The target was a STAS/SEC14 domain-containing protein from Rhodospirillales.

Target sequence: MPFTVHNEAEGLWVTLTGFAVPYEFQEVALATATHPDRARHRYHLLDFTDIDHDALFALTEAIGVSHAAKSREIFGDRENPKFTGLISPHEKMQTVFQVFIDSDPRPPGHVIQRFTTVKQARTWIRERLAGDGSENAG

Starting minibinder sequence: MSEENKEIVKELKEIRNELVKLEKAKARAIKDLSENGEDKELAARYIKILDKEELELHDEIWEITKAIRKIKKQ

The predicted pose of the binder on its target:
Amino acid sequence: MPFTVHNEAEGLWVTLTGFAVPYEFQEVALATATHPDRARHRYHLLDFTDIDHDALFALTEAIGVSHAAKSREIFGDRENPKFTGLISPHEKMQTVFQVFIDSDPRPPGHVIQRFTTVKQARTWIRERLAGDGSENAG
Amino acid sequence: MSEENKEIVKELKEIRNELVKLEKAKARAIKDLSENGEDKELAARYIKILDKEELELHDEIWEITKAIRKIKKQ
């Protein structure tokens, strides 16, 4: 599988590398939805920074719409709210992210935002976690 | 894991492998057509055909996956 799930104390960072195919976005969604530590996770960072440039050619709007619909079946209205960051430096990937966000399979309380760098996404996560007022989050 | 579950997982892996091959062929065809770009209308039609084939395999594997994992149980 051309993705790796990095389990963190309060979330998941998923990195996709190599020739990631559109079906594997669905595998990522399933991996996050069924993770044994999902109850403690407050965020998911889905990081496409290092996918092969050639894989971007397989990404079409029709594929993005299809994956948004399938993701809605996975998550439904009853998942714990999470902050989801979608990360890529490539404009073509940002367009696909926006199609997914606009199709919004997420219940109330879930927030999805897109970023060009992982550093921007982590800053956003820290602000959200600090905004909850937790002294332990630091 | 039961032997029935192992056989279903093997079938899913085989369908996934077919899908990966199709998606790689699609990506190569799109790249080649983009670089050689002589008939953009014909290229667009070919890409739509590949998208449709790809989506049909996605739907097939997705229905099996949902049944195994009992996702979105009614």

All structures and outcomes described here were computed, and none reflects a measured affinity.

## Design 1

K26S in the binder's first helix and E54R in its second were together predicted to weaken binding. One change removed a positive charge and the other reversed a negative one. Neither this design nor the starting sequence could be placed reliably on the target, so contacts offered no explanation. The starting sequence remained the working design.

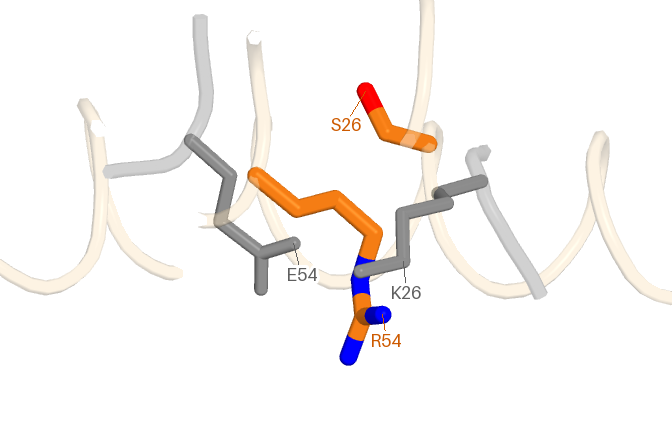
K26S and E54R, with the old binder laid onto the new pose, old side chains in gray and new ones in orange; target residues, otherwise blue, are too distant to be drawn. Each close-up shows one of several predicted models, with close polar atoms joined by dashes; only those that persist from model to model count as bonds in the text.

## Design 2

Pairing V20D with E54Y was expected to hurt. Aspartate put a charge in place of a small hydrophobic side chain in the first helix, while tyrosine replaced a charge with an aromatic ring in the second. The binding position was uncertain, and neither change was kept.

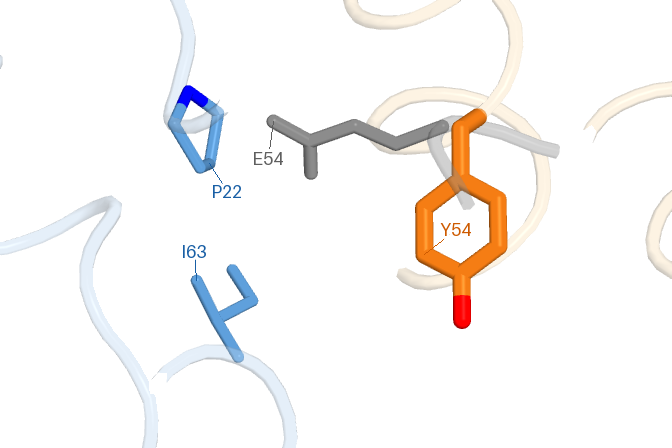
E54Y with target residues P22 and I63.

## Design 3

A27R and I61K were predicted to destabilize the complex. Both put long, positively charged side chains where nonpolar ones had been. Such residues are costly to bury, but without a dependable model of the complex, that was only a possible reason.

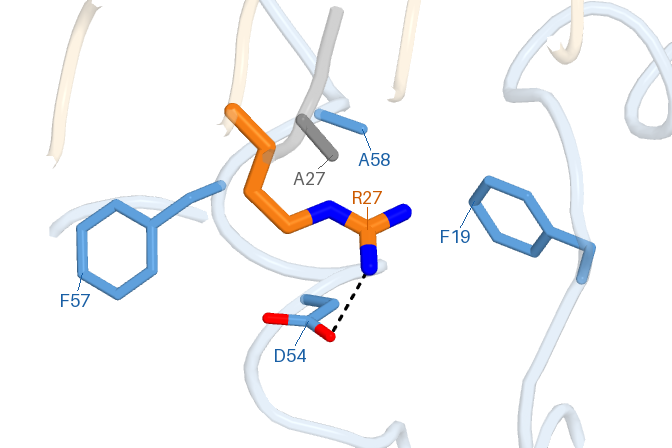
A27R with target residues F19, D54, F57 and A58.

## Design 4

The combination of E23Q, E54K, L55I and K66E was predicted to be harmful. It neutralized one charge, reversed two others and exchanged leucine for a β-branched isomer less suited to helices. No clear binding mode emerged to show which change mattered.

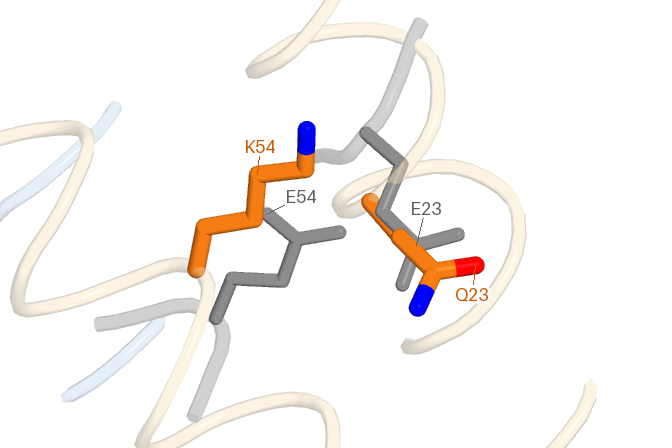
E23Q and E54K, with the old binder laid onto the new pose and no target residue near enough to draw.

## Design 5

With K24L, L55Y, W62E and K66R, the modelled interface deteriorated. Chemically, the most drastic change was the replacement of the binder's only tryptophan with an acid, whereas K66R preserved its charge. The placement was too doubtful to tie the result to any contact.

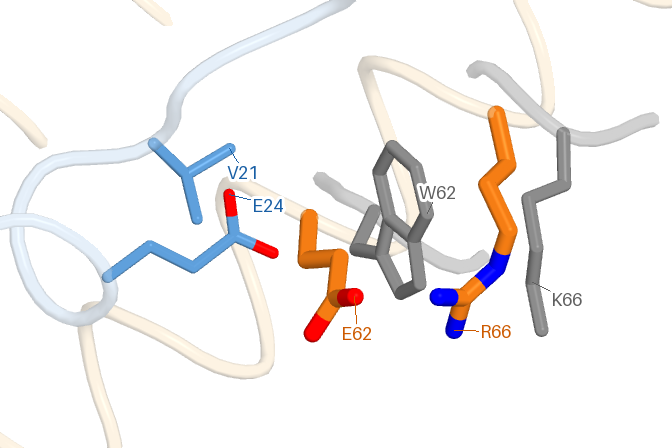
W62E and K66R with target residues V21 and E24, the old binder laid onto the new pose.

## Design 6

E54P, H58R, I71L and K72F, all in the second helix, were predicted to weaken binding. Proline lacks the backbone hydrogen that a helix uses for hydrogen bonding, so E54P may have disturbed the fold. The complex was too poorly defined to check that idea.

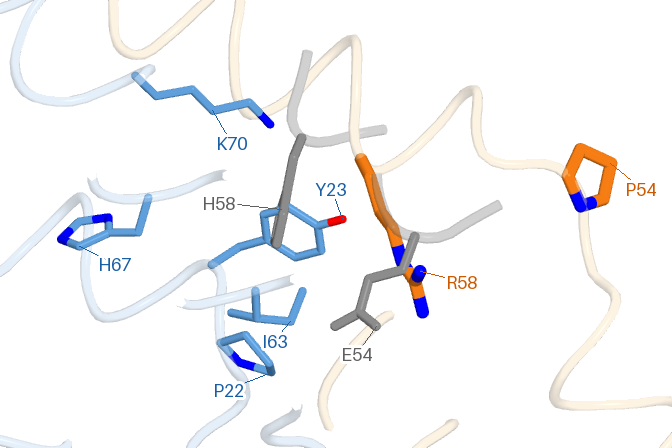
H58R and E54P with target residues P22, Y23, I63, H67 and K70.

## Design 7

Shortening a side chain in each helix, through E23D and D51S, was expected to hurt. Aspartate kept the charge of binder E23 with less reach, and serine removed the charge at position 51. There were no trustworthy contacts to compare.

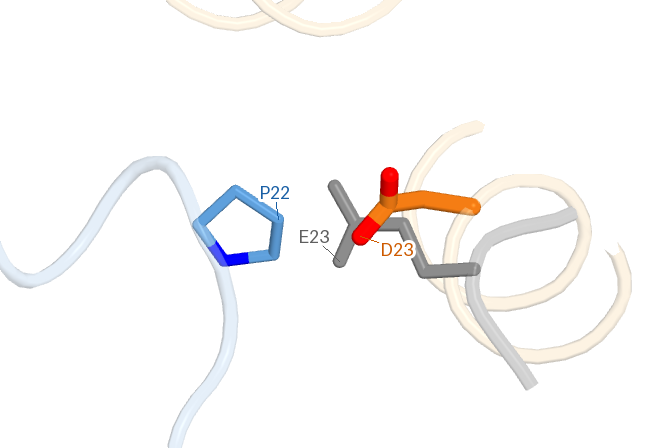
E23D with target residue P22, the old binder laid onto the new pose.

## Design 8

L55H and I61S were predicted to destabilize the complex. Both made the second helix more polar, perhaps removing hydrophobic surface useful for folding or binding, although the binder's position on the target remained unresolved.

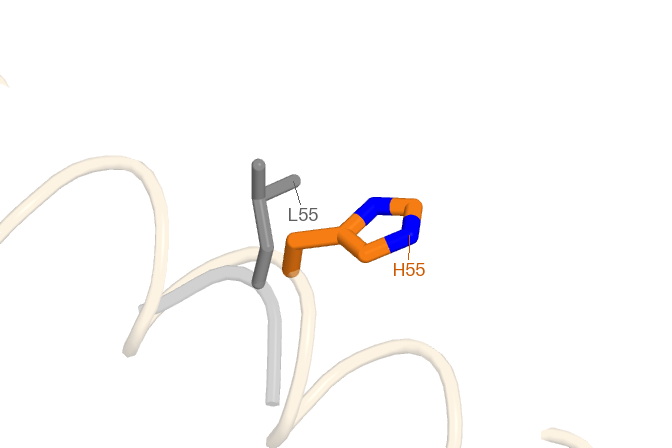
L55H, with the old binder laid onto the new pose and no target residue within drawing range.

## Design 9

Two changes in the first helix, E23R and K31L, were predicted to be harmful. Reversing one charge and replacing another with a hydrophobic side chain yielded no reliable complex to interpret. The starting sequence was still the working design.

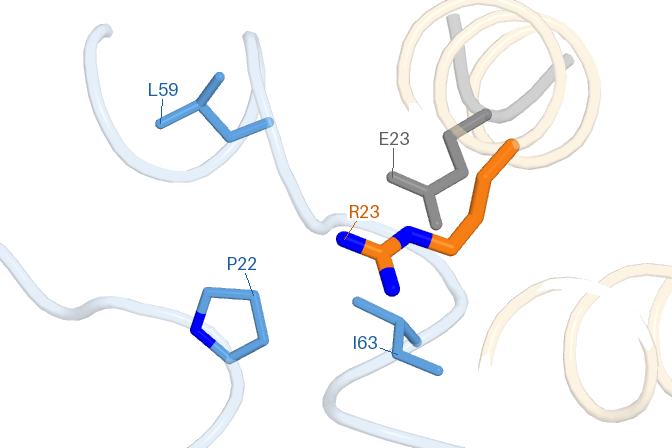
E23R with target residues P22, L59 and I63, the old binder laid onto the new pose.

## Design 10

A25E and R28F, both in the first helix, were predicted to strengthen binding greatly. The binder now took up a well-defined position, with its new F28 lying against target F19 and D54. Binder E25 made no lasting contact with the target.

A phenyl ring beside another aromatic residue can bury nonpolar surface without the cost of stripping water from arginine's charge. That was a plausible source of the gain, but the changes were not tested separately, and E25 could have acted through the binder's own structure. Both entered the working design.

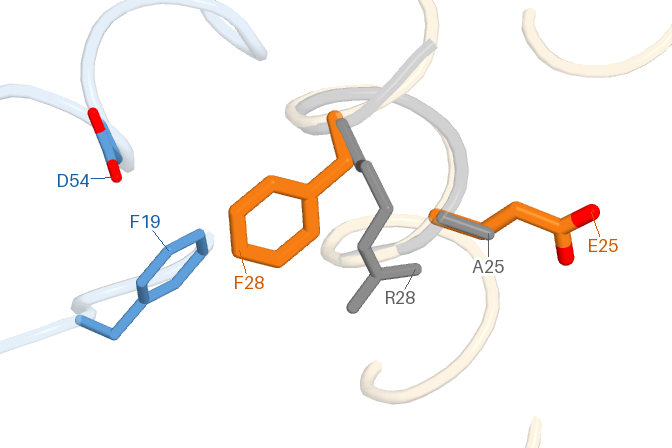
R28F and A25E with target residues F19 and D54.

## Design 11

L19N, H58M, I61M and W62R were predicted to destabilize the complex severely. In the working design, binder L19, H58 and I61 gathered around target Y23, while binder W62 rested on target K70, E73 and I74. After the changes, the binder could no longer be placed reliably.

Arginine probably made a poor substitute for the broad tryptophan ring, especially beside the positive charge of target K70. The surroundings of target Y23 changed at the same time, so either site could have been responsible.

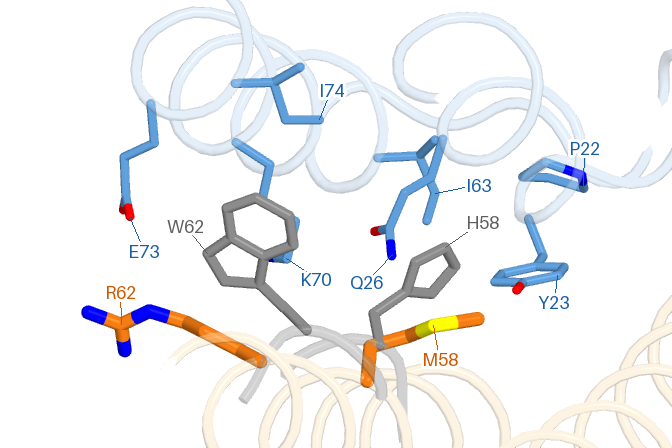
W62R and H58M, laid onto the earlier design's pose, with target residues including Y23, K70, E73 and I74.

## Design 12

The modelled interface deteriorated sharply with R16Y, L19K, E23R and A27E. Binder R16 and L19 had touched target Y23. Binder E23 had lain along target V21, P22 and Y23 and formed a hydrogen bond to the Y23 backbone, while binder A27 had nestled among target F19, F57 and A58.

No dependable binding mode remained. Arginine's side chain cannot accept a hydrogen bond as glutamate's does, and a larger, charged residue probably fitted badly into the nonpolar space around binder A27.

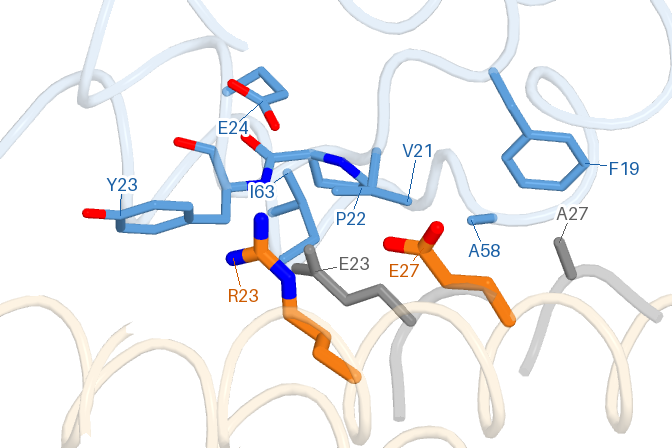
E23R and A27E, laid onto the earlier design's pose, with target residues including F19, V21, P22, Y23 and A58.

## Design 13

K26R, A27K, I61R and K66S were expected to hurt badly, and the binder's placement became uncertain. Previously, binder K26 had formed a hydrogen bond to the backbone of target A58, and binder K66 a salt bridge with target E73.

Serine could not supply that charge pair. Meanwhile, A27K and I61R introduced charges where nonpolar side chains had met the target's aromatic rings. Any of these effects could have contributed, and the working design stayed as it was.

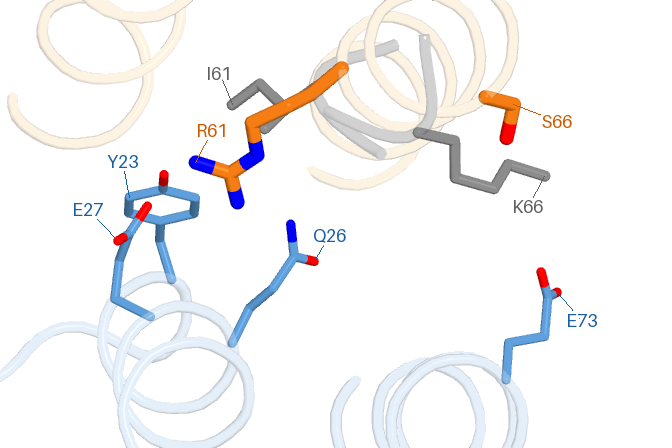
I61R and K66S, laid onto the earlier design's pose, with target residues Y23, Q26, E27 and E73.

## Design 14

Together, D51S and I61Y were predicted to weaken binding greatly. Binder D51 had made no consistent target contact, whereas binder I61 had sat against target Y23. The new design had no credible bound arrangement.

Tyrosine may have been too bulky for the space that isoleucine filled, since an aromatic partner helps only when it fits. An effect of D51S, which was never tested alone, could not be excluded.

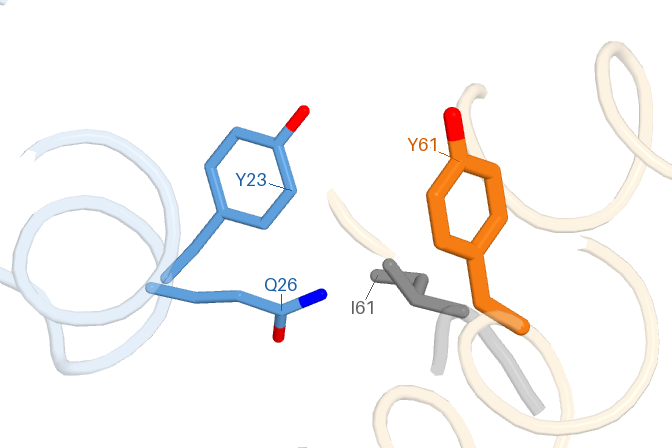
I61Y with target residues Y23 and Q26.

## Design 15

G37A in the connecting loop and D51N in the second helix were predicted to stabilize the complex. Binder N51 touched target T60, which the aspartate had not consistently reached. Position 37 had no regular target partner before or after.

Contacts also shifted elsewhere. Binder V20 moved from target V21 to Y23, and binder L55 gained contact with target A62 and I63. Binder L19 lost target Y23, and binder F28 lost target D54. A neutral amide may have been easier to bring against the target than a carboxylate, while alanine may have stiffened the loop. Both changes were carried forward.

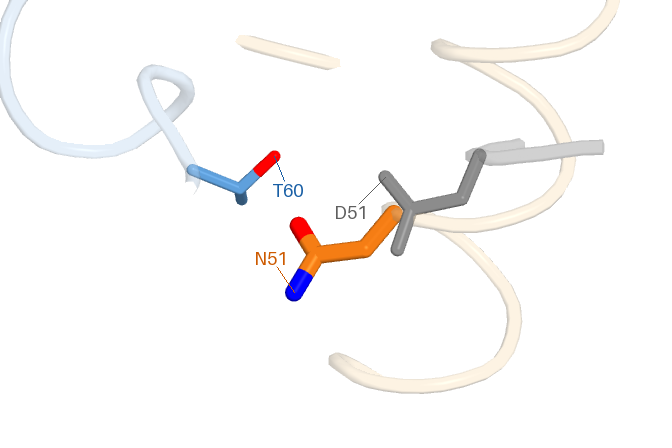
D51N with target residue T60.

## Design 16

With E35Q, E54N, H58Y and I71V, the modelled interface improved. Binder E35 had held a negative charge close to that of target D54. Q35 formed a hydrogen bond with that aspartate instead and kept its contact with target F57, probably turning a repulsion into an attraction.

Binder H58 had touched target P22, Q26, I63 and K70. The larger Y58 retained those neighbours and reached target Y23, S66 and H67 as well. Its backbone still formed a hydrogen bond to target Q26, while its side-chain hydrogen bond went to H67 in place of Q26. Tyrosine appeared to fill this partly polar site more completely.

Binder N54 gave up the contact that E54 had made with target A58, and position 71 made no steady contact in either form. All four changes joined the working design, although their individual contributions were unknown.

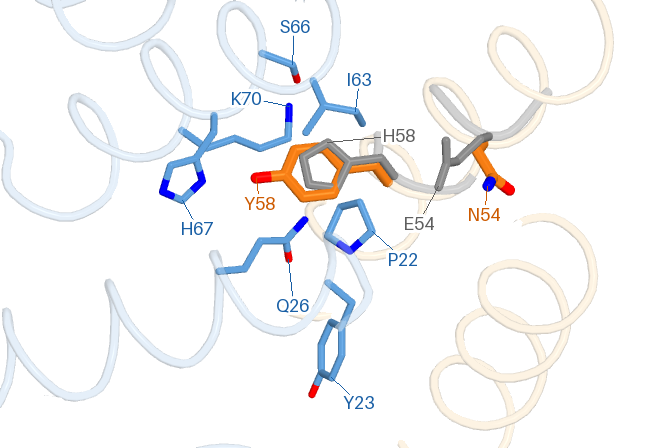
H58Y and E54N with target residues P22, Y23, Q26, I63, S66, H67 and K70.

## Design 17

R16M and S34P were predicted to be very harmful. Binder R16 had only grazed target Y23 and E27, and M16 still brushed Y23. Binder S34 had rested on target F57, but P34 lost that contact, and neighbouring Q35 lost both F57 and its hydrogen bond to target D54.

Farther away, binder W62 exchanged target L30 for F75, and binder K66 picked up target I74. The losses at adjacent positions suggested that proline had distorted the end of the first helix, though R16M might also have contributed. Neither change was retained.

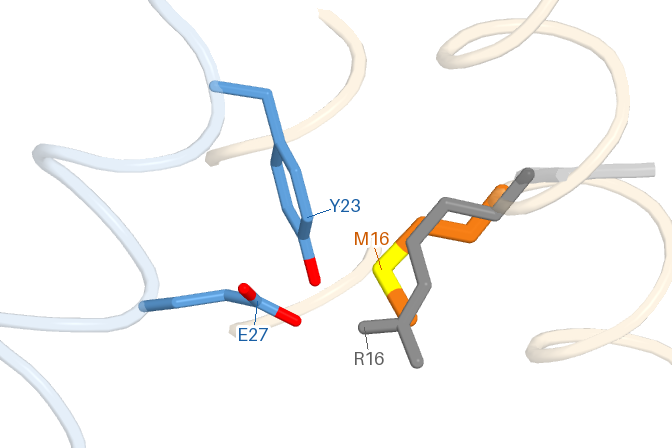
R16M with target residues Y23 and E27.

## Design 18

E23K, K24E, I30E and Q35R were predicted to destabilize the complex strongly, leaving no well-defined binding position. Binder K24 had lain against target F19 and V21, and binder I30 against target F57 and A58. Glutamate was probably a poor match for those nonpolar surfaces.

E23K also removed the acceptor for the hydrogen bond to the backbone of target Y23. Binder R35 could in principle have paired with target D54, as Q35 had, but any such benefit did not rescue the combination.

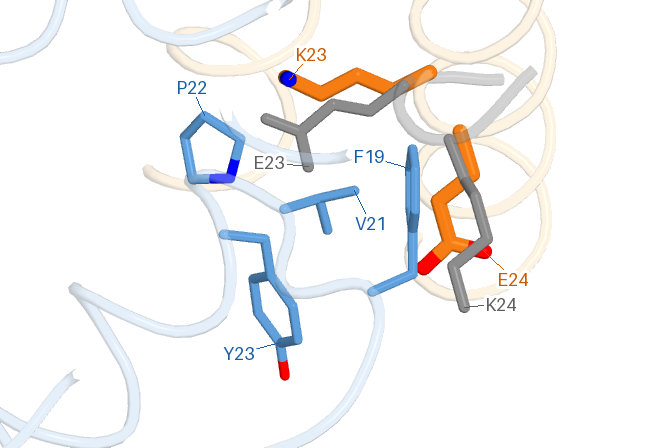
E23K and K24E, laid onto the earlier design's pose, with target residues F19, V21, P22 and Y23.

## Design 19

The set R16Q, V20S, L55V and D59L was expected to hurt considerably. Binder D59 had formed a hydrogen bond with target S66 and a salt bridge with target K70, neither of which a leucine side chain could make.

V20S reduced the nonpolar surface offered to target Y23, and L55V shortened the side chain that met target A62 and I63. Binder R16 had been only marginally involved. The new complex was too uncertain to separate these effects, and the changes were dropped.

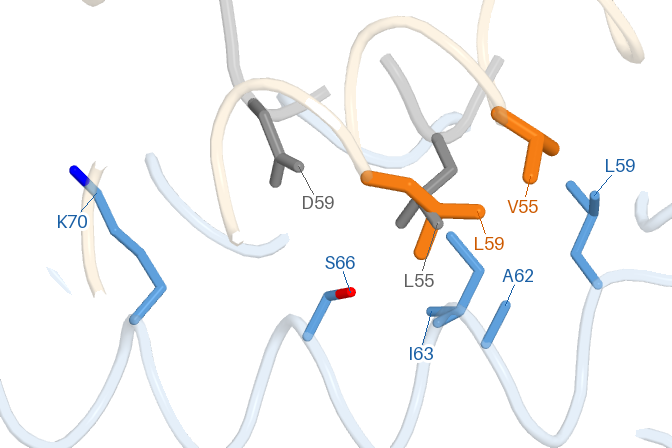
Binder changes L55V and D59L with target residues L59, A62, I63, S66 and K70.

## The resulting binder

Design 16 was the best overall and was predicted to bind far more strongly than the starting sequence, with a confidently modelled interface. It carried A25E, R28F, E35Q, G37A, D51N, E54N, H58Y and I71V.

Final sequence: MSEENKEIVKELKEIRNELVKLEKEKAFAIKDLSQNAEDKELAARYIKILNKENLELYDEIWEITKAIRKVKKQ

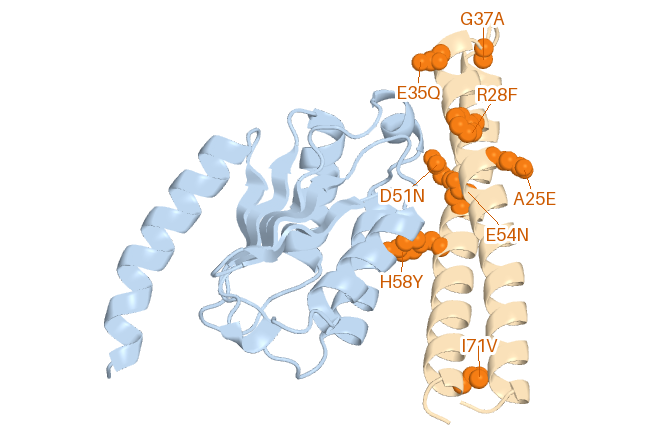
The whole final complex, with the target in pale blue, the binder in pale orange and side chains that differ from the start as orange spheres.

On the binder's first helix, the predictions favored a small A27 and an aromatic F28 against target F19, with K24 alongside. Nonpolar V20 met target Y23, and I30 met target F57 and A58. Hydrogen bonds flanked this patch, from binder E23 to the backbone of target Y23 and from neutral binder Q35 to target D54.

On the second helix, they favored large aromatics able to form hydrogen bonds: Y58 reaching target H67, and W62 lying over target L30, K70, E73 and I74. Aliphatic L55 and I61 covered target I63 and Y23 respectively, and neutral N51 met target T60. Binder D59 and K66 supplied opposite charges to target K70 and E73.

Because changes always came in groups, these preferences were inferences. Taken together, the predictions argued against a positive charge at binder position 23, large charged residues at 27 or 30, polar or bulky replacements at 61, proline within the helices, and the loss of W62 or either salt bridge.